# Fitting a nanobody to a bacterial oxidoreductase domain

A surface that mixes charge, exposed backbone and small nonpolar patches is awkward to bind, because every polar group that is covered must be compensated for the water it loses. This site, on a bacterial pyridine nucleotide-disulphide oxidoreductase dimerisation domain-containing protein, posed that problem. Its loops carried prolines and threonines, with arginines, a glutamate, a leucine and a phenylalanine close by.

Target sequence: MAYTGLNEVEARRAGFHPVSGFVTVQSRATAYPGASPIHIRLVADRPTGRLLGAQMVGKEGAVGRTNVVAACLHRPTPLEELALMDLCYAPPFSPSWDPLHIAAQECLKKF

Starting nanobody: EVQLVESGGGVVQPGGSLRLSCVASRIPVSDHNMAWYRQTPGNQRDWLATIFSSGRLSYADSVKGRFTVSRDNAKNTVYLQMNSLRPEDTALYYCRDFSYDYWGQGTLVTVSS

This is the structural model for those sequences.
Amino acid sequence: MAYTGLNEVEARRAGFHPVSGFVTVQSRATAYPGASPIHIRLVADRPTGRLLGAQMVGKEGAVGRTNVVAACLHRPTPLEELALMDLCYAPPFSPSWDPLHIAAQECLKKF
Amino acid sequence: EVQLVESGGGVVQPGGSLRLSCVASRIPVSDHNMAWYRQTPGNQRDWLATIFSSGRLSYADSVKGRFTVSRDNAKNTVYLQMNSLRPEDTALYYCRDFSYDYWGQGTLVTVSS
Repeated sequence: MAYTGLNEVEARRAGFHPVSGFVTVQSRATAYPGASPIHIRLVADRPTGRLLGAQMVGKEGAVGRTNVVAACLHRPTPLEELALMDLCYAPPFSPSWDPLHIAAQECLKKF
Repeated sequence: EVQLVESGGGVVQPGGSLRLSCVASRIPVSDHNMAWYRQTPGNQRDWLATIFSSGRLSYADSVKGRFTVSRDNAKNTVYLQMNSLRPEDTALYYCRDFSYDYWGQGTLVTVSS
């Protein structure tokens, strides 16, 4: 398991109004060998739309994607920016829609 | 310098409606995330609603379904339409710009019989 920033409980205690998006998706396109499930939770602040944290579990790609979120947390980063962020695309290692993009879109639906 | 001026507050009976306005200067409200807060004496300001620059809306659970945030870009104004008002909605209401962390001076809403 990899994590960065705040979970919902920690965010609420820090005075934020958290919302979470949770997805289970494949780490790469299913047509490629080595695809496995990755579970992603993103936490954002409802008033500001800012990303607050992430928790991820998976056999591959969880730590790398958690580091993308950790880099975003060095400054206030809107969840909408993560949903559209131009991330590295290499088909053997990522689907055309990154799991982080899907997770951000699911979290945005909860606002 | 940026200024946010709230107006539209007043005295209203329970069940009534009011529309608050927040006129912004020197920032285009269409490019900023704008929010409404309220404050009762002795308490922290409570977040009520945000209209994001994208047009996405977000509401606190306490006001969802009763309050609507909107904007008029031509008038550079953000609105808070408040329906089905209750005595606990009595507060000083503030407009906020998150991009530069500016606040208005507030407009008072009193809900009483």

All structures and outcomes described here were predicted by a model, and none came from experiment. Numbering runs sequentially along each chain and follows no antibody scheme.

At the start, the binder's CDR2 lay along the target's R46–G49 stretch and reached E80, L108 and F111, while framework W47 and CDR3 F98 flanked target P47. Each variant made one replacement in the incumbent, the best design so far, and was compared with it.

## 1. R to I at position 56

The binder's R56, in CDR2, formed a salt bridge with target E80 and lay against L108. Replacing it with isoleucine was predicted to be beneficial, and this variant became the incumbent. I56 simply packed against E80. An exposed salt bridge often earns little once desolvation and the ordering of a long side chain are paid for, which may explain why a compact nonpolar residue did better.

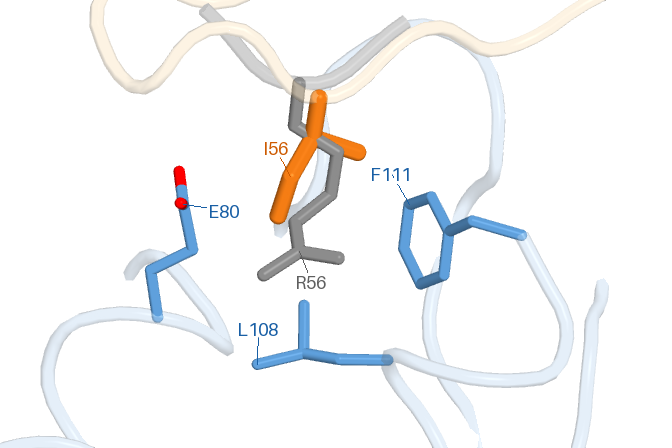
R to I at position 56 is shown with target E80, L108 and F111, with the old side chain gray, the new one orange and the target's residues blue. In every panel, a dashed line is a polar contact in that particular model; some don't hold up in repeat predictions, and the text doesn't count them.

## 2. S to A at position 58

Alanine removed the hydroxyl of CDR2 S58, which hydrogen-bonded to the backbone of target R46. The change was predicted to be neutral, and the incumbent stayed. A58 touched target F111, while the binder's Y59 lost its backbone hydrogen bond to R46. The serine's bond was apparently dispensable, or the new packing offset the losses.

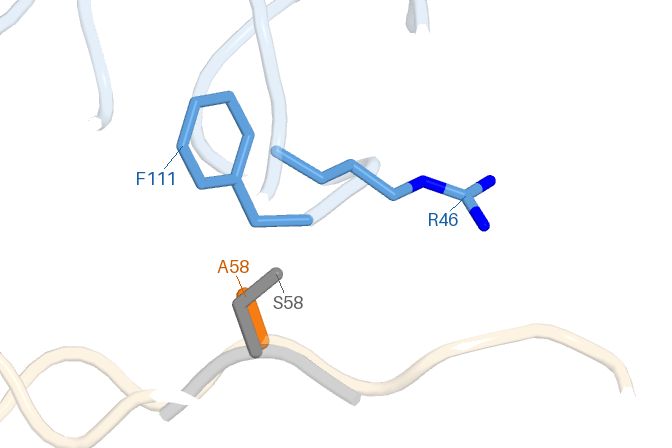
S to A at position 58 is shown beside target R46 and F111.

## 3. S to D at position 58

The same serine, bonded to the backbone of target R46, was exchanged for aspartate. The result was a poorer predicted binder and was dropped. D58 did form a salt bridge with R46, but the pose shifted. The binder's N33 gained hydrogen bonds to target E80 and the T48 backbone, while its W47 left H17, F52 left T48 and S54 lost its bond to E80. The charge pairing probably did not repay the cost of fitting a carboxylate here.

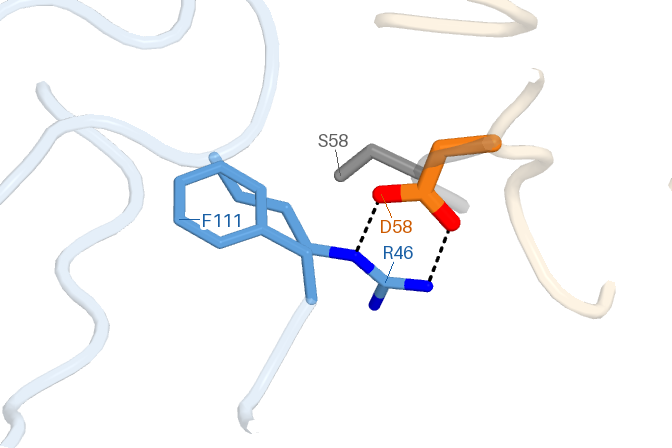
S to D at position 58 is shown with target R46 and F111.

## 4. S to Q at position 58

Glutamine put a longer, uncharged side chain in place of S58 and its bond to the target's R46 backbone. This was predicted to be severely deleterious, so serine remained. The model could not place the binder reliably, leaving no contacts to interpret, although the series suggested that room was limited.

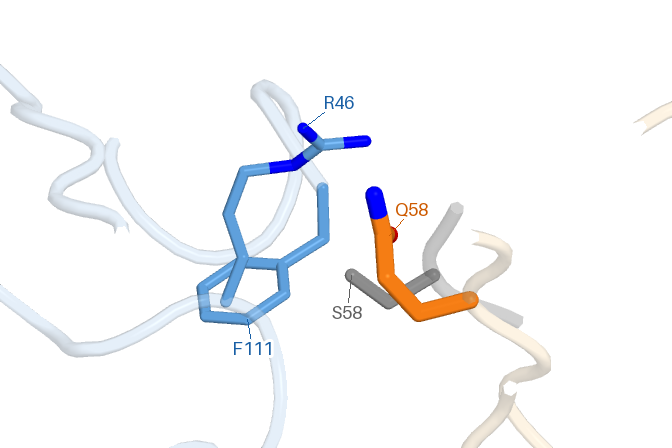
S to Q at position 58 is drawn with target R46 and F111.

## 5. I to L at position 56

The incumbent's I56, resting against target E80, was replaced by its isomer leucine. This made a better predicted binder, which took over as incumbent. L56 kept the E80 contact and also reached target F111. Leucine branches one carbon farther from the backbone, which plausibly brought its methyl groups to the aromatic ring.

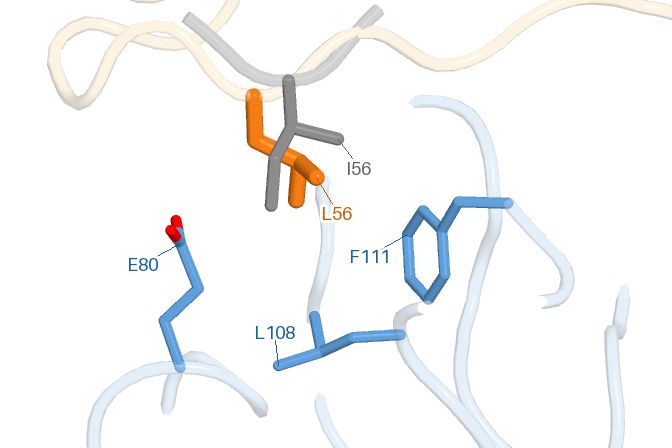
I to L at position 56 is shown with target E80, L108 and F111.

## 6. S to P at position 99

In CDR3, S99 had no persistent contact with the target. Proline here was predicted to be helpful and was carried forward. P99 only grazed target P76, but the pose moved. The binder's F98 gained packing against R50, and its N33 bonded to E80 and the T48 backbone. In exchange, binder W47 left H17, F52 left T48 and S54 released E80.

Proline restricts the backbone and may have held CDR3 in a shape that presented F98 well. The N33 bonds alone were an unlikely explanation, since they had also appeared with aspartate at 58.

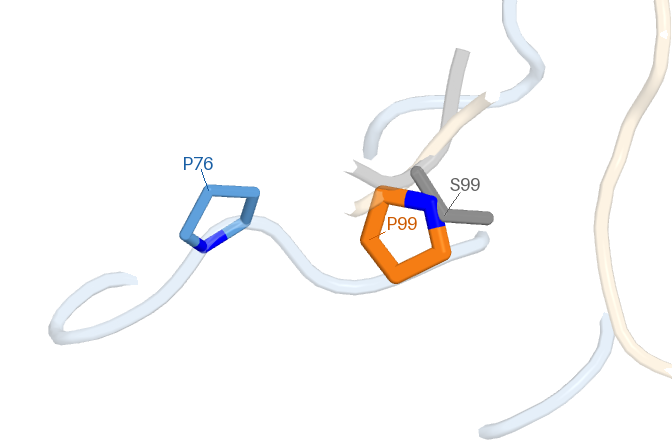
S to P at position 99 is shown near target P76, with the old binder laid onto the new pose.

## 7. F to D at position 98

The binder's F98 now spanned two target segments, touching T48 and R50 in one and P76, T77 and P78 in the other. Aspartate in its place was predicted to be harmful and was not kept. D98 touched only T48 and formed no salt bridge with R50. The pose shifted again, with binder N33 losing its bonds and the earlier contacts of W47, F52 and S54 returning. The ring seemed to help anchor the newer pose.

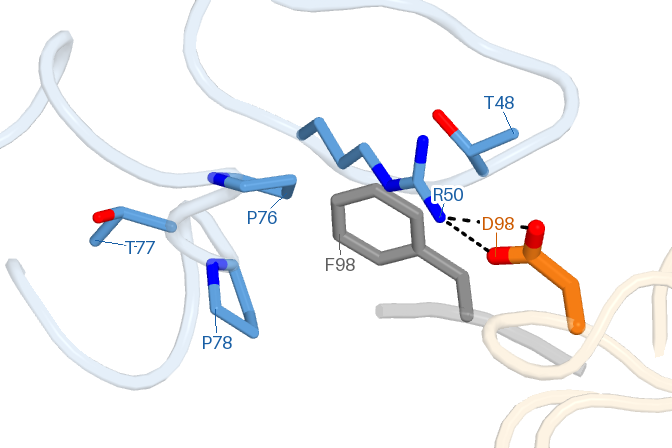
F to D at position 98 is shown among target T48, R50, P76, T77 and P78.

## 8. F to Y at position 52

Tyrosine added a hydroxyl to CDR2 F52, whose ring lay against target G49 and F111. The replacement was predicted to be beneficial and entered the incumbent. Y52 preserved that packing and hydrogen-bonded to the backbone of target R46. Gaining a polar partner without giving up the ring probably accounted for the improvement, which came even though binder K64 drew near the like-charged R46.

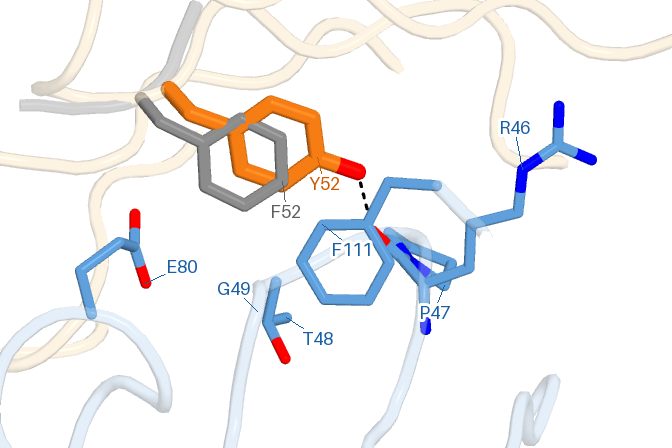
F to Y at position 52 is shown with target R46, P47, T48, G49, E80 and F111.

## 9. S to M at position 53

CDR2 S53, which only brushed target E80, was lengthened to methionine. The prediction was essentially unchanged, and the incumbent stood. M53 packed against target P78 and E80, but binder T50 lost its packing on P47. The gain and loss may have cancelled.

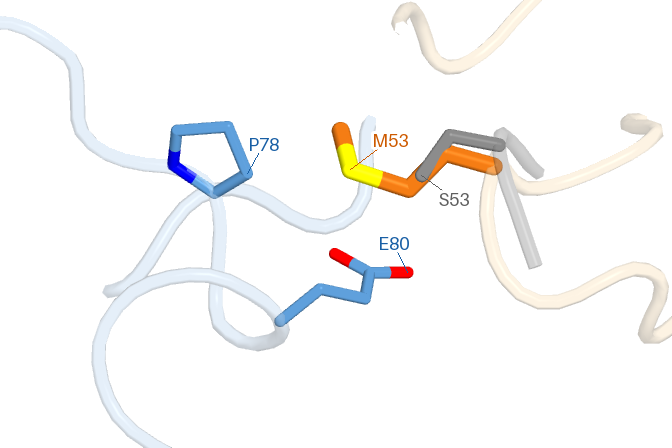
S to M at position 53 is shown beside target P78 and E80.

## 10. T to F at position 50

The binder's T50, in CDR2, sat against target P47 and hydrogen-bonded to its backbone. With phenylalanine there, the variant was a far poorer predicted binder and was discarded. No dependable pose emerged. A large ring cannot supply the hydroxyl's bond and probably did not fit so close to the target loop.

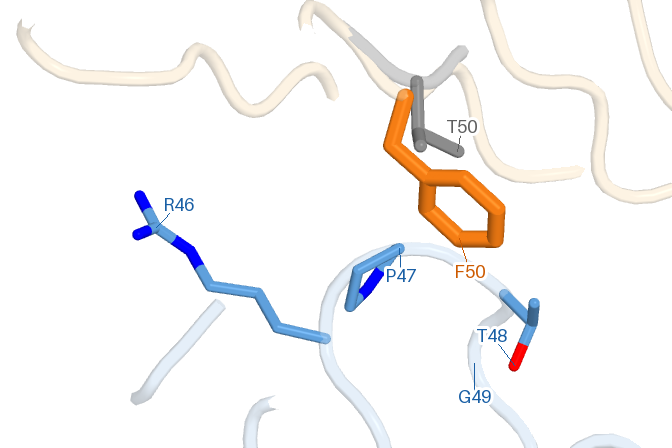
T to F at position 50 is shown with target R46, P47, T48 and G49, the variant laid onto the earlier design's pose.

## 11. L to E at position 56

Glutamate replaced the binder's L56, which by now packed only against target F111. This was predicted to be very harmful, and leucine was retained. The binding geometry became too uncertain to read. A carboxylate is a poor partner for a phenyl face and might also have been repelled by target E80, consistent with a preference for nonpolar residues here.

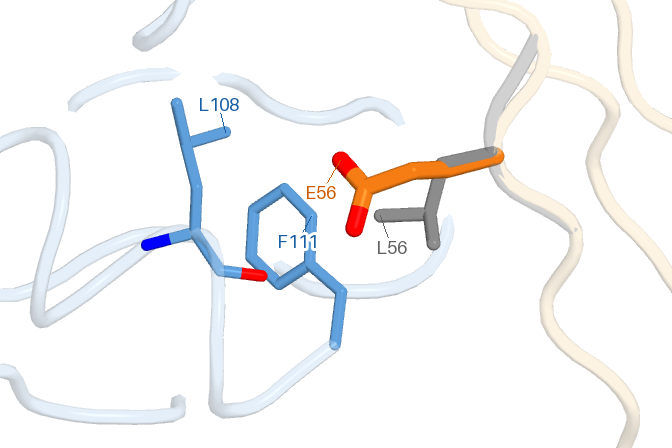
L to E at position 56 is shown with target L108 and F111, the variant laid onto the earlier design's pose.

## 12. S to Q at position 58

Glutamine was tried in the current incumbent, where S58 hydrogen-bonded to target R46. It was again predicted to be strongly deleterious and was rejected. This time there was a pose, in which Q58 bonded to R46 and the F111 backbone and packed against F111. Those favorable-looking contacts did not explain the result. Across the series, only the small residues, serine and alanine, were comfortable here.

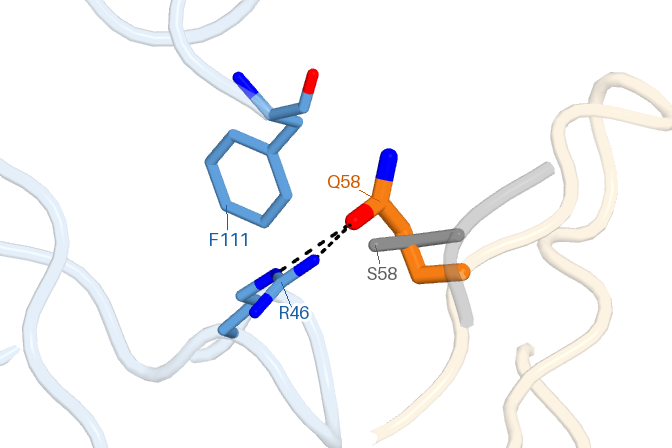
S to Q at position 58 is shown alongside target R46 and F111.

## 13. A to L at position 35

In CDR1, A35 made only glancing contact with target P47. Leucine was predicted to be harmless but no improvement, so it was not adopted. L35 packed against target P47 and T48, and binder Y52 gained contact with E80, yet T50 again lost its packing on P47. The added bulk seemed to redistribute contact without improving the fit.

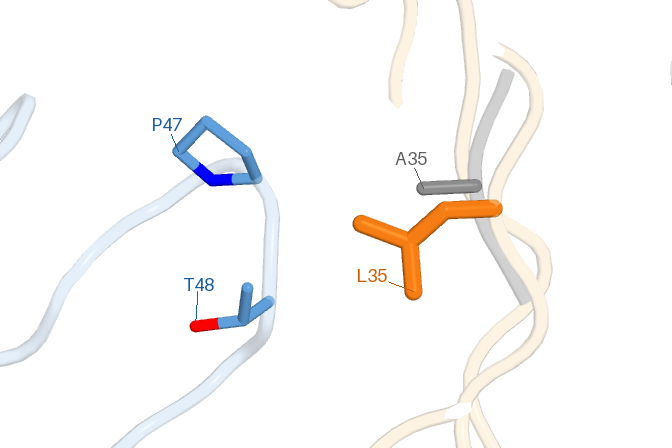
A to L at position 35 is shown with target P47 and T48.

## 14. Y to H at position 52

Histidine replaced the binder's Y52, which bonded to the target's R46 backbone and packed against G49 and F111. The effect was predicted to be neutral, leaving tyrosine in place. H52 kept the F111 contact and turned to E80 for a hydrogen bond and packing. Binder T50 lost its P47 packing, and S58 its R46 bond. The position appeared to favor a ring with a polar group, with some freedom in the choice of partner.

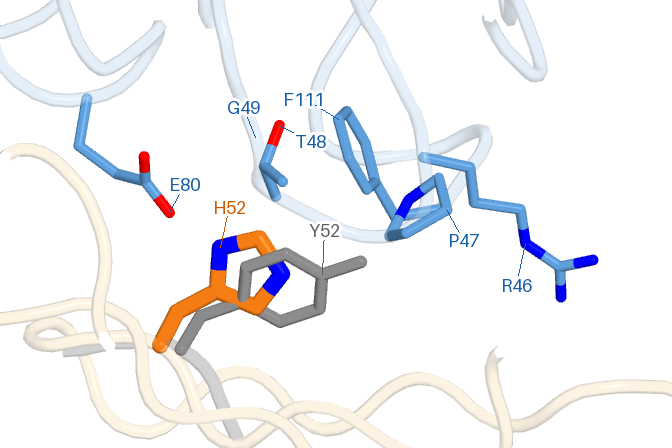
Y to H at position 52 is drawn with target R46, P47, T48, G49, E80 and F111.

## 15. P to K at position 99

The binder's P99, which had come to rest against target P78, was exchanged for lysine. A much poorer predicted binder resulted, and proline stayed. The model found no convincing pose. Lysine would release the backbone restraint and bring a flexible positive charge to a proline-rich patch, and either could have contributed.

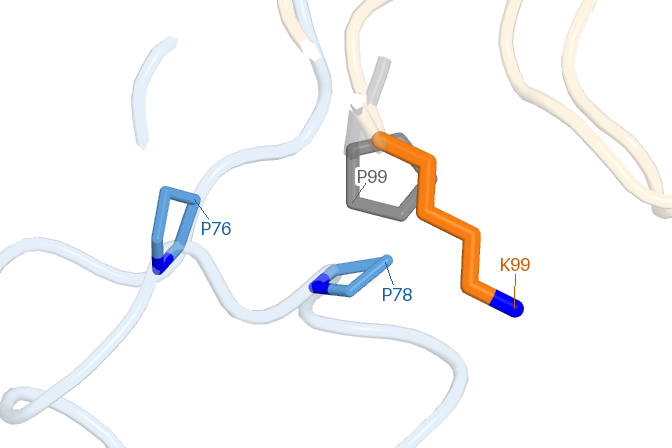
P to K at position 99 is shown with target P76 and P78, the variant laid onto the earlier design's pose.

## 16. F to S at position 98

Serine removed the ring with which binder F98 covered target T48, R50 and P76–P78. This was predicted to be deleterious and was set aside. S98 touched T48 and bonded to its backbone, but reached none of the others. Binder N33 and W47 gained packing on T48 and H17, respectively, while N33 lost its E80 bond and binder R96 approached the like-charged R50. A hydrogen bond apparently could not replace the broad packing surface.

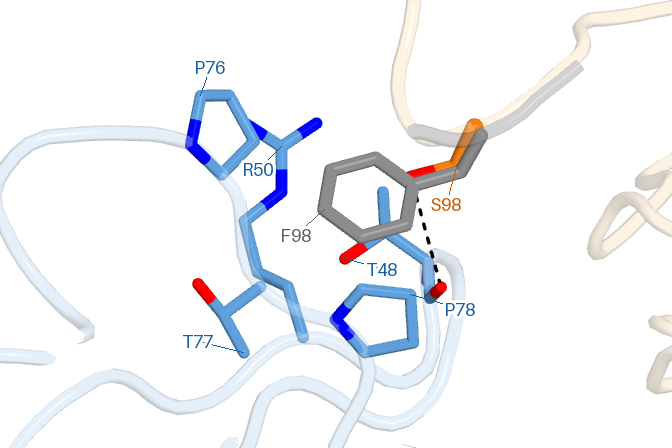
F to S at position 98 is shown with target T48, R50, P76, T77 and P78.

## 17. F to Y at position 98

Tyrosine added a hydroxyl to the same ring, seated on target T48, R50 and P76–P78. The replacement was predicted to be harmful, and the incumbent was unchanged. Y98 kept most of the packing but lost T77, while binder N33 gained contact with T48. Unlike the hydroxyl at position 52, this one found no hydrogen-bond partner, so it may have cost desolvation or nudged the ring from its seat.

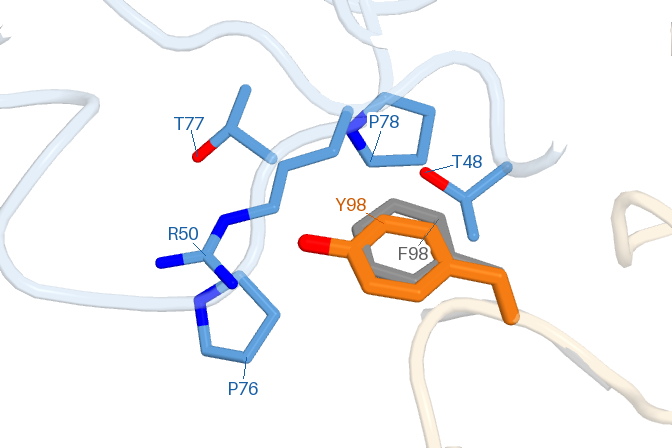
F to Y at position 98 is drawn among target T48, R50, P76, T77 and P78.

## The resulting design and the needs of the site

The best design was variant 8, which differed from the start by F to Y at position 52, R to L at position 56 and S to P at position 99. It was a far better predicted binder than the starting nanobody, although confidence in its modelled interface was only moderate.

Final sequence: EVQLVESGGGVVQPGGSLRLSCVASRIPVSDHNMAWYRQTPGNQRDWLATIYSSGLLSYADSVKGRFTVSRDNAKNTVYLQMNSLRPEDTALYYCRDFPYDYWGQGTLVTVSS

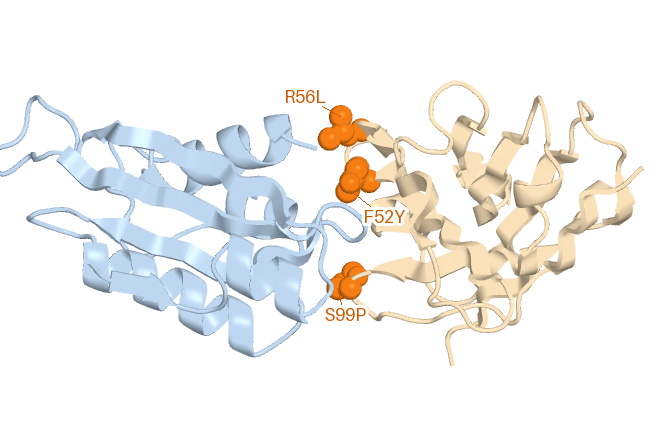
The whole final complex is shown with the target pale blue, the binder pale orange and the side chains that differ from the start as orange spheres.

The predictions favored a binder that combined hydrogen bonds along the target's R46–T48 loop with nonpolar packing on either side. On one side, phenylalanine at binder position 98 bridged T48, R50 and P76–P78, supported by proline at 99. On the other, target F111 was best met by leucine at 56 and a polar aromatic at 52, either tyrosine or histidine. Along the loop itself, the predictions favored keeping threonine at 50 and a small residue at 58. The binder's N33, W47 and Y59 also contacted this loop but were never varied.

The replacements to avoid, by these predictions, were charged residues at 56, lysine at 99, a bulky ring at 50, aspartate or glutamine at 58, and either shrinking or hydroxylating the ring at 98. Extra bulk at 35 or 53 was tolerated without gain. Salt bridges to the target's R46 and E80 brought no evident advantage, and close fit appeared to matter more than pairing its charges.